User: How can a nanobody grip a site where greasy helical side chains sit beside charged loops and exposed backbone? The target is a DUF4878 domain-containing protein.

Target: MKHLVICSLVLLFISCSQTKNLSPAETATIVAKSFFTKDEPVLKKHTTAEGYSSLITVQNMMPDSDKVIEVEILDEAIDKEIAWVKYKTTYDGKPGVFKLVKDNGQWMVTSKGPRERGPF

Starting nanobody: EVQLVESGGGVVQPGGSLRLSCAASGFTLSDLFNYWYRQAAGIERELIASIAPLGSTNYVDSVKGRFTISRDNSENTMYLQMNSLRAEDTGLYYCASLEVPDITSARVKRYWGQGTLVTVSS

Co-folded model of the target and the binder:
């Protein structure tokens, strides 16, 4: 009886604390790091199909780095099911901006239109 | 107008040295990723060296320790110092620059020079 109650509580916590609750900033960190380290399975998991296709195309053009990639979040803006994250990395030190959309409760980095710049 | 202009190619004996230059106009080299490529006859163009905006460099194994990429920001020019040259280093050498405003690919642009010929022969 006591062990069954403990097991039920643990299962409930696991069910309530799902990875789909990552913030736009946490998602952006994962995407930037996996992009520059060429971790394609992780990259694909946190991007839309359009976002993944765009990122892989650019990744193939950029030089590899032996350096540890660190990601700094500079700003975040969330409006309902769209988010924007400004970041930089130790790869080049230049700020970048991700557009994210919420799909099935998960924030995912997606592609931007040619004139889409976000709020920053 | 964006331009990249290579110079410094020529004929050199095995074991010799050359310094290639790539002068840029219409943009600032240190804002972009910059590269040296080479193309031997009958072979696809290959990347040999790169320098990032923050100065980090990368080399393919075949030139590592012999070639040095560098950049002079006051002259808006990058260089390839080529030492201990070998016959297999013969080819057209191109500089290139890559503008990546963001890593989503909508605005990525690449610029090419016209190439400078390096011939290593005895």
């Amino acid at each position: 009886m006591k062990h069954l109650v403990i097991c039920s509580l643990v299962l409930l916590f696991i069910s309530c604390s799902q990875t789909k609750n990552l913030s736009p900033a946490e998602t952006a960190t994962i995407v930037a790091k996996s992009f520059f380290t060429k971790d394609e399975p992780v990259l694909k998991k946190h991007t839309t199909a359009e976002g993944y296709s765009s990122l892989i195309t650019v990744q193939n053009m950029m030089p590899d780095s032996d350096k540890v990639i660190e990601v700094e979040i500079l700003d975040e803006a969330i409006d309902k099911e769209i988010a924007w994250v400004k970041y930089k990395t130790t790869y080049d030190g230049k700020p970048g901006v991700f557009k994210l959309v919420k799909d099935n409760g998960q924030w995912m980095v997606t592609s931007k239109g040619p004139r889409e710049r976000g709020p920053f | 107008e964006v331009q990249l202009v290579e110079s410094g190619g020529g004929v050199v004996q095995p074991g010799g040295s050359l310094r290639l230059s790539c002068a840029a106009s219409g943009f600032t080299l240190s804002d972009l990723f910059n590269y040296w490529y080479r193309q031997a006859a009958g072979i696809e163009r290959e990347l040999i060296a790169s320098i990032a905006p923050l100065g980090s460099t990368n080399y393919v194994d075949s030139v590592k320790g012999r070639f040095t990429i560098s950049r002079d920001n006051s002259e808006n020019t990058m260089y390839l110092q080529m030492n201990s040259l070998r016959a297999e280093d013969t080819g057209l050498y191109y500089c290139a620059s890559l503008e990546v405003p963001d890593i989503t690919s909508a605005r990525v642009k690449r610029y090419w020079g016209q190439g400078t010929l390096v011939t290593v022969s005895s």

Expert: It has to cover the nonpolar surface without stranding polar groups away from water. All structures and binding effects here are computed predictions, not laboratory measurements. Numbering is sequential along each chain, and residues are the binder's unless marked as the target's.

User: Leu54 in CDR2 rests on target Asp92, and Ser105 in CDR3 grazes target Ser54 and Val58. Would L54F/S105H be expected to raise or lower binding?

Expert: Lower it, most likely. No reliable bound arrangement emerges, so contacts cannot explain why. The start remains the working design.

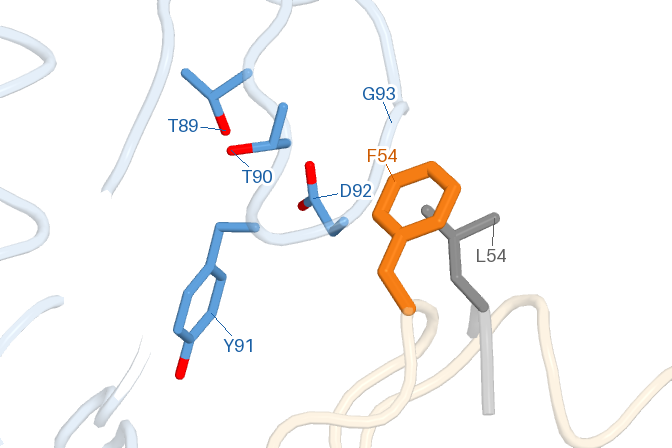
L54F near target Tyr91 and Asp92, with the old side chain gray, the new one orange and target residues blue. These views use one predicted model apiece and draw its polar contacts as dashes; some don't hold up in repeat predictions, and the text doesn't count them.

User: At those same positions, is L54V/S105F going to bind worse?

Expert: Yes, it is predicted to. Its placement is also uncertain, and either change could be responsible.

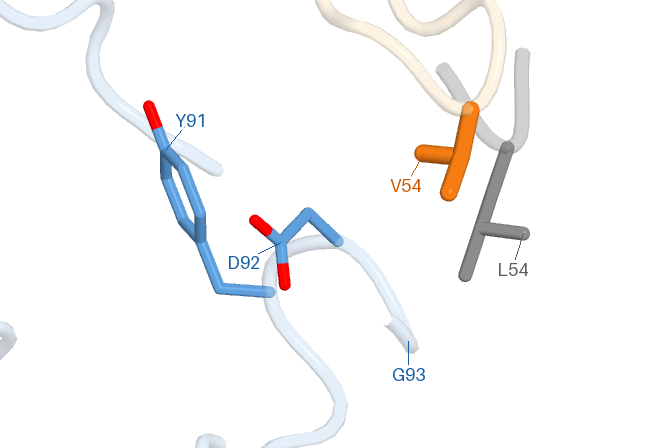
L54V near target Tyr91, Asp92 and Gly93.

User: Assess whether D31E/I103M damages binding. Asp31 in CDR1 forms a salt bridge with target Lys94, while Ile103 in CDR3 nestles among target Phe35, Phe36, Leu55, Val58 and Phe98.

Expert: It does; predicted binding suffers. There is no dependable pose, but flexible methionine may suit that hydrophobic patch less than branched isoleucine.

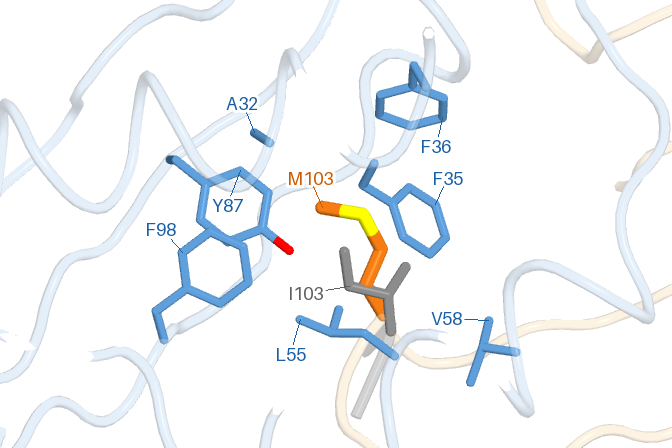
I103M among target Phe35, Phe36, Leu55, Val58 and Phe98.

User: Ser30 in CDR1 has no steady partner, and Asp102 in CDR3 pairs with target Lys112. Would S30N/D102L raise or lower binding?

Expert: The prediction is lower. The geometry is unresolved, though losing the salt bridge is a plausible cost.

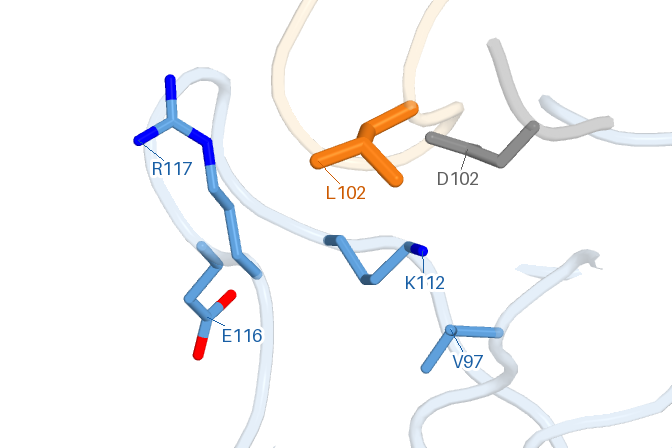
D102L laid onto the earlier pose, near target Val97, Lys112 and Arg117.

User: Is S105P alone, replacing the serine that grazes the target helix, going to bind worse?

Expert: Yes, worse in this design, as modelled. Without a trustworthy complex, the cause stays open.

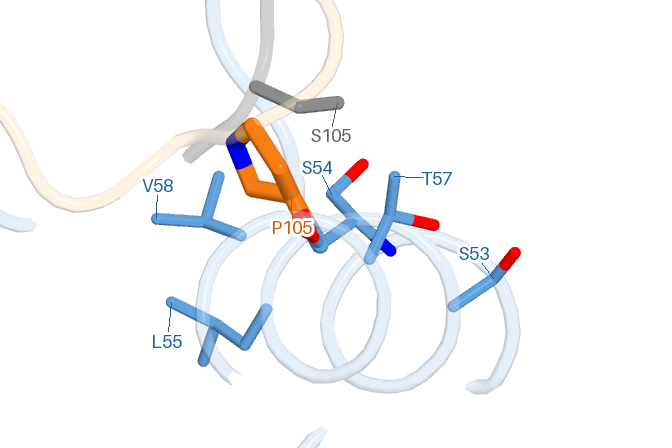
S105P beside target Ser54, Thr57 and Val58.

User: Pro101 in CDR3 only brushes target Pro95. Assess whether P101L damages binding.

Expert: It doesn't; predicted binding improves, and P101L joins the working design. Leu101 finds no stable contact itself. However, Thr104 gains a backbone-to-backbone hydrogen bond with target Lys112 and Ala106 meets target Ser54, while Pro53 loses target Asp92 and Ile103 loses target Phe36. Removing proline's constraint may let the loop settle differently.

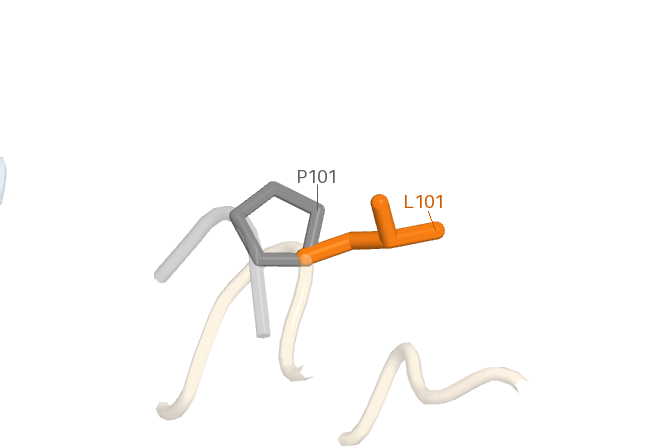
P101L, with no target residue close enough to draw.

User: In CDR2, Ser50 lies against target Pro63, and Ser56 skims target Asp64, Ser65 and Asp66. Relative to the working design, would S50F/S56L raise or lower binding?

Expert: It is expected to lower it. Phe50 keeps the proline contact, Leu56 meets target Ser65 and Lys67, and Arg107 nears the like-charged target Arg117. Greasy bulk may suit this largely polar loop poorly.

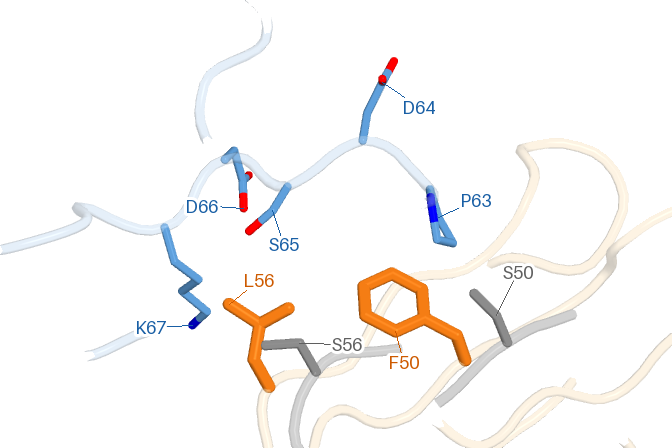
S50F/S56L along target Pro63 through Lys67.

User: Asp31 now makes a backbone hydrogen bond with target Lys94, and nearby Phe33 covers target Met62, Pro63 and Tyr91. Is D31E/F33P going to bind worse?

Expert: No, it is predicted to bind far better, and both changes are kept. Glu31 grazes target Asp92, and Pro33 touches only target Pro63. Ala52 and Pro53 now reach target Tyr91, with Pro53 also regaining target Asp92. Removing the bulky phenyl ring may let CDR2 approach, though neither change is tested alone.

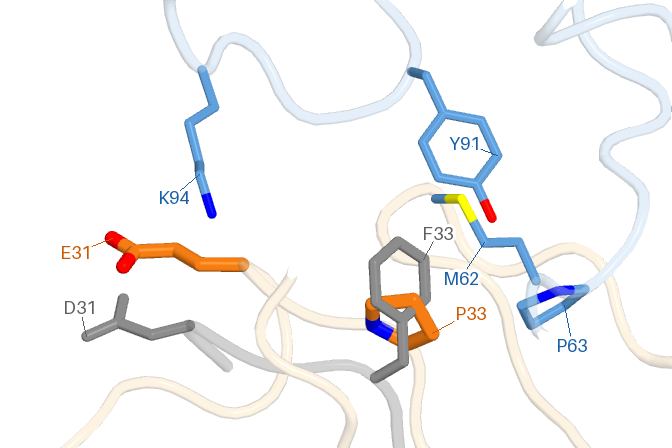
D31E/F33P near target Met62, Pro63, Tyr91 and Lys94.

User: Assess whether S105L/A106Y damages binding. Ser105 lightly contacts target Ser54 and Lys112, and Ala106 sits against target Ser54 and Thr57.

Expert: It does; modelled binding suffers. Leu105 meets target Gly113 and Pro114, Tyr106 meets target Thr57 and Val58, and Thr104 loses a backbone hydrogen bond to target Ser54. The larger pair may displace the loop.

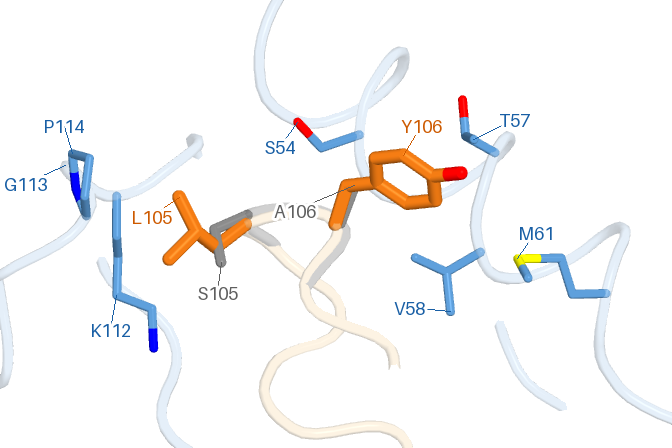
S105L/A106Y near target Thr57, Val58, Gly113 and Pro114.

User: Ile51 in CDR2 scarcely reaches target Pro63, and Ser105 still has only those light contacts. Would I51M/S105P raise or lower binding?

Expert: Raise it, by prediction, so both enter the working design. Met51 remains peripheral, while Pro105 fits against target Ser54, Thr57 and Val58. Asp102 gains a hydrogen bond to the target's Val97 backbone, Ala106 meets target Pro114, and Arg107 meets target Arg117. Val100 loses its packing, and Thr104 its bond to target Ser54. Proline alone fared worse earlier, so its value may depend on the intervening changes or on Met51.

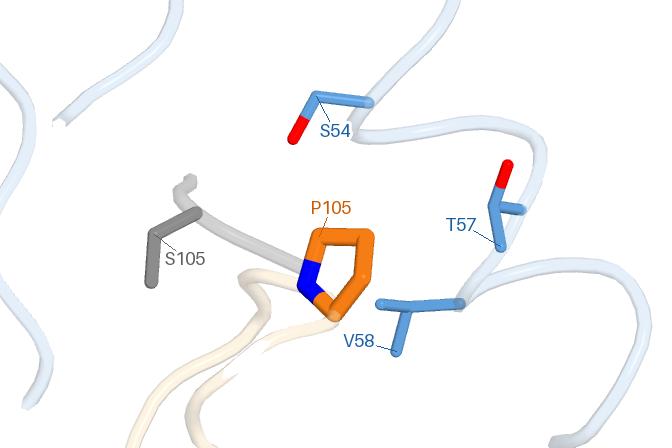
S105P near target Ser54, Thr57 and Val58, with the old binder laid onto the new pose.

User: Leu101 brushes target Pro95, while Asp102 holds target Val97 and Lys112. Is L101W/D102Y going to bind worse?

Expert: Yes, far worse, as computed. Trp101 has no steady partner. Tyr102 contacts target Phe36, Met62, Asp92 and Lys94 and bonds backbone to backbone with target Val97. But the salt bridge disappears, Ile103 loses target Leu55 and Phe98, and Glu31 loses a backbone bond to target Lys94. The new contacts apparently cannot replace those anchors.

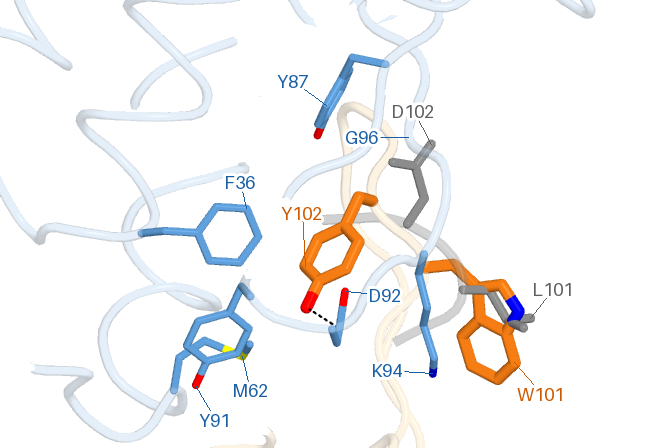
L101W/D102Y near target Phe36, Met62, Asp92 and Lys94.

User: Ser56 now touches target Ser65 and hydrogen-bonds to both backbone and side chain of target Asp66. Assess whether S56N damages binding.

Expert: It does; predicted binding weakens. Asn56 still touches both residues but bonds instead to the target's Asp64 backbone, which Asn58 releases. The two asparagines may compete.

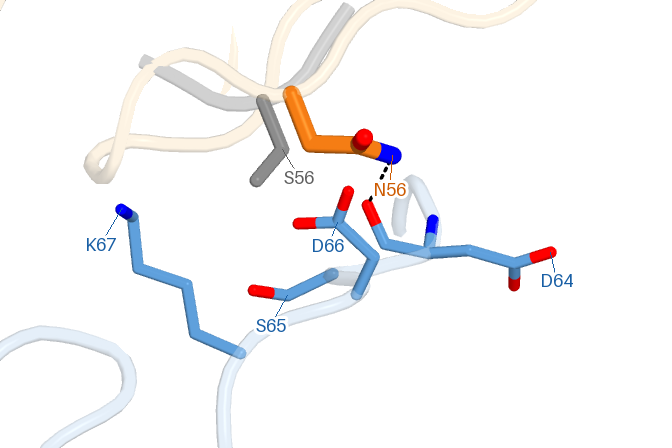
S56N beside target Asp64, Ser65 and Asp66.

User: Would replacing that same serine through S56F raise or lower binding?

Expert: Lower it, the prediction says. Phe56 lies against target Ser65 and Asp66 without the hydrogen bonds, suggesting that the small hydroxyl matters.

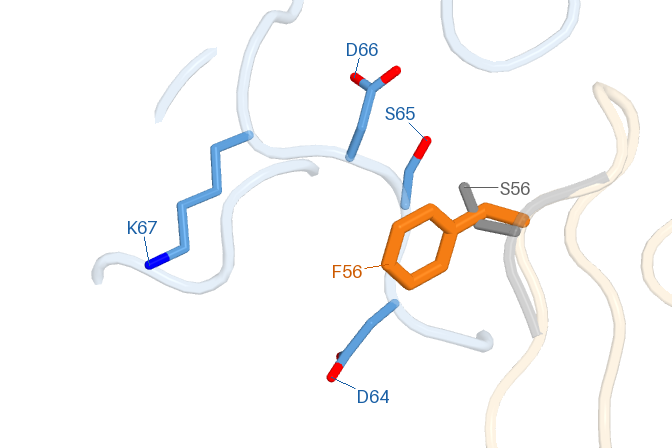
S56F beside target Asp64 through Lys67.

User: Asn58 in CDR2 bonds to the target's Asp64 backbone, and Asp102 still holds target Val97 and Lys112. Is N58K/D102E going to bind worse?

Expert: Yes, far worse in the prediction. Lys58 forms a salt bridge with target Asp64, and Glu102 with target Lys112 and Arg117, yet both hydrogen bonds to target backbone vanish. Charge pairs on longer, flexible side chains may be poor compensation.

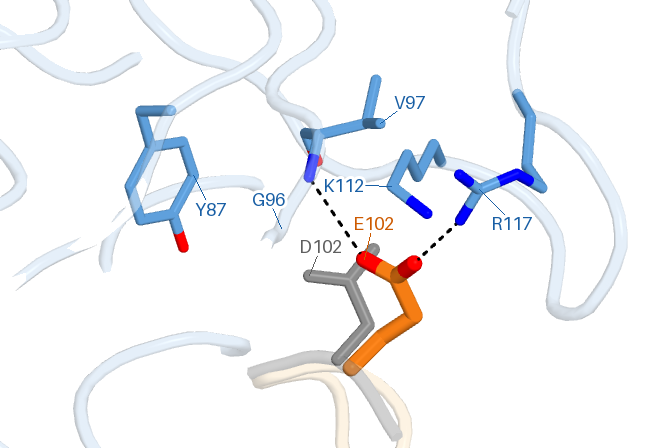
D102E near target Val97, Lys112 and Arg117.

User: Pro33 rests on target Pro63, and Val108 in CDR3 on target Val58 and Met61. Assess whether P33L/V108Y damages binding.

Expert: It does; computed binding suffers. Leu33 adds target Met62 and Tyr91, while Tyr108 keeps only target Met61. Despite new packing elsewhere, Asp102 loses its bond to target Val97, and Pro105 leaves target Ser54 and Thr57. The added bulk may shift CDR3.

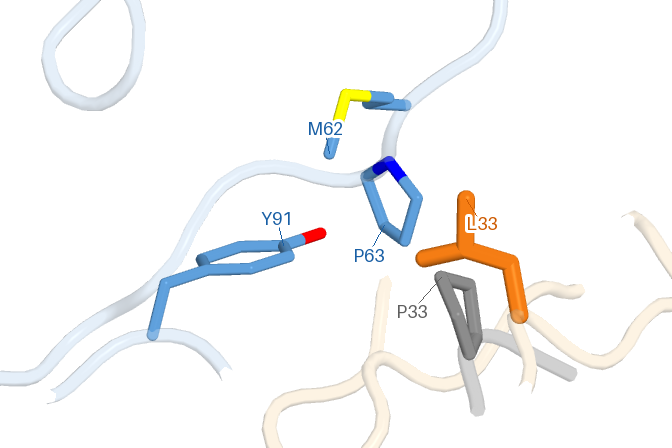
P33L near target Met62, Pro63 and Tyr91.

User: Would A52W/D102M raise or lower binding? It replaces Ala52, which touches target Tyr91, and the aspartate holding target Val97 and Lys112.

Expert: It is expected to lower it sharply. No convincing pose emerges; crowding by tryptophan and loss of the carboxylate are both possible causes.

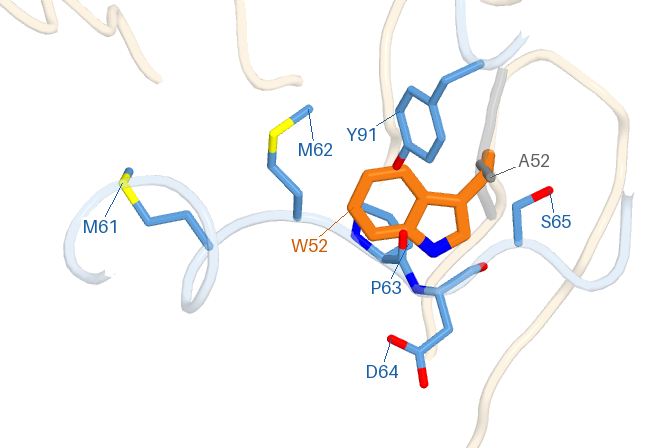
A52W laid onto the earlier pose, near target Met62, Pro63 and Tyr91.

User: Which design comes out best, and what does this target want?

Expert: The best carries D31E/F33P/I51M/P101L/S105P and is predicted to bind far better than the start, with a confidently modelled interface.

Final nanobody: EVQLVESGGGVVQPGGSLRLSCAASGFTLSELPNYWYRQAAGIERELIASMAPLGSTNYVDSVKGRFTISRDNSENTMYLQMNSLRAEDTGLYYCASLEVLDITPARVKRYWGQGTLVTVSS

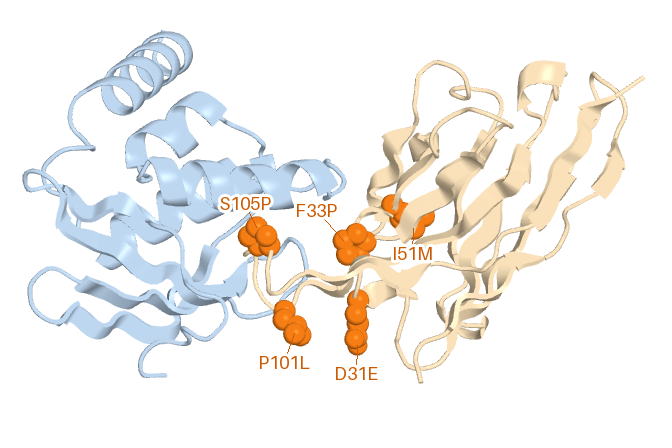
The final complex, with the target pale blue, the binder pale orange and side chains that differ from the start as orange spheres.

The predictions favor compact nonpolar side chains against the target's helical face: Ile103 among target Phe35, Leu55, Val58 and Phe98, Pro105 along the helix, and Leu98 and Val108 over target Met61. Small residues also suit the neighboring loops, with Pro33 and Ser50 on target Pro63, and Ala52 and Pro53 on target Tyr91. Position 101 favors leucine over proline, probably through loop shape.

They also favor polar groups that reach target backbone: Tyr35 to target Met61, Ser56 to target Asp66, Asn58 to target Asp64, and Asp102 to target Val97, alongside its salt bridge with target Lys112. They disfavor replacing Ser56. On the evidence of paired changes only, they also disfavor replacing Asp102 or putting large aromatic side chains at these close contacts.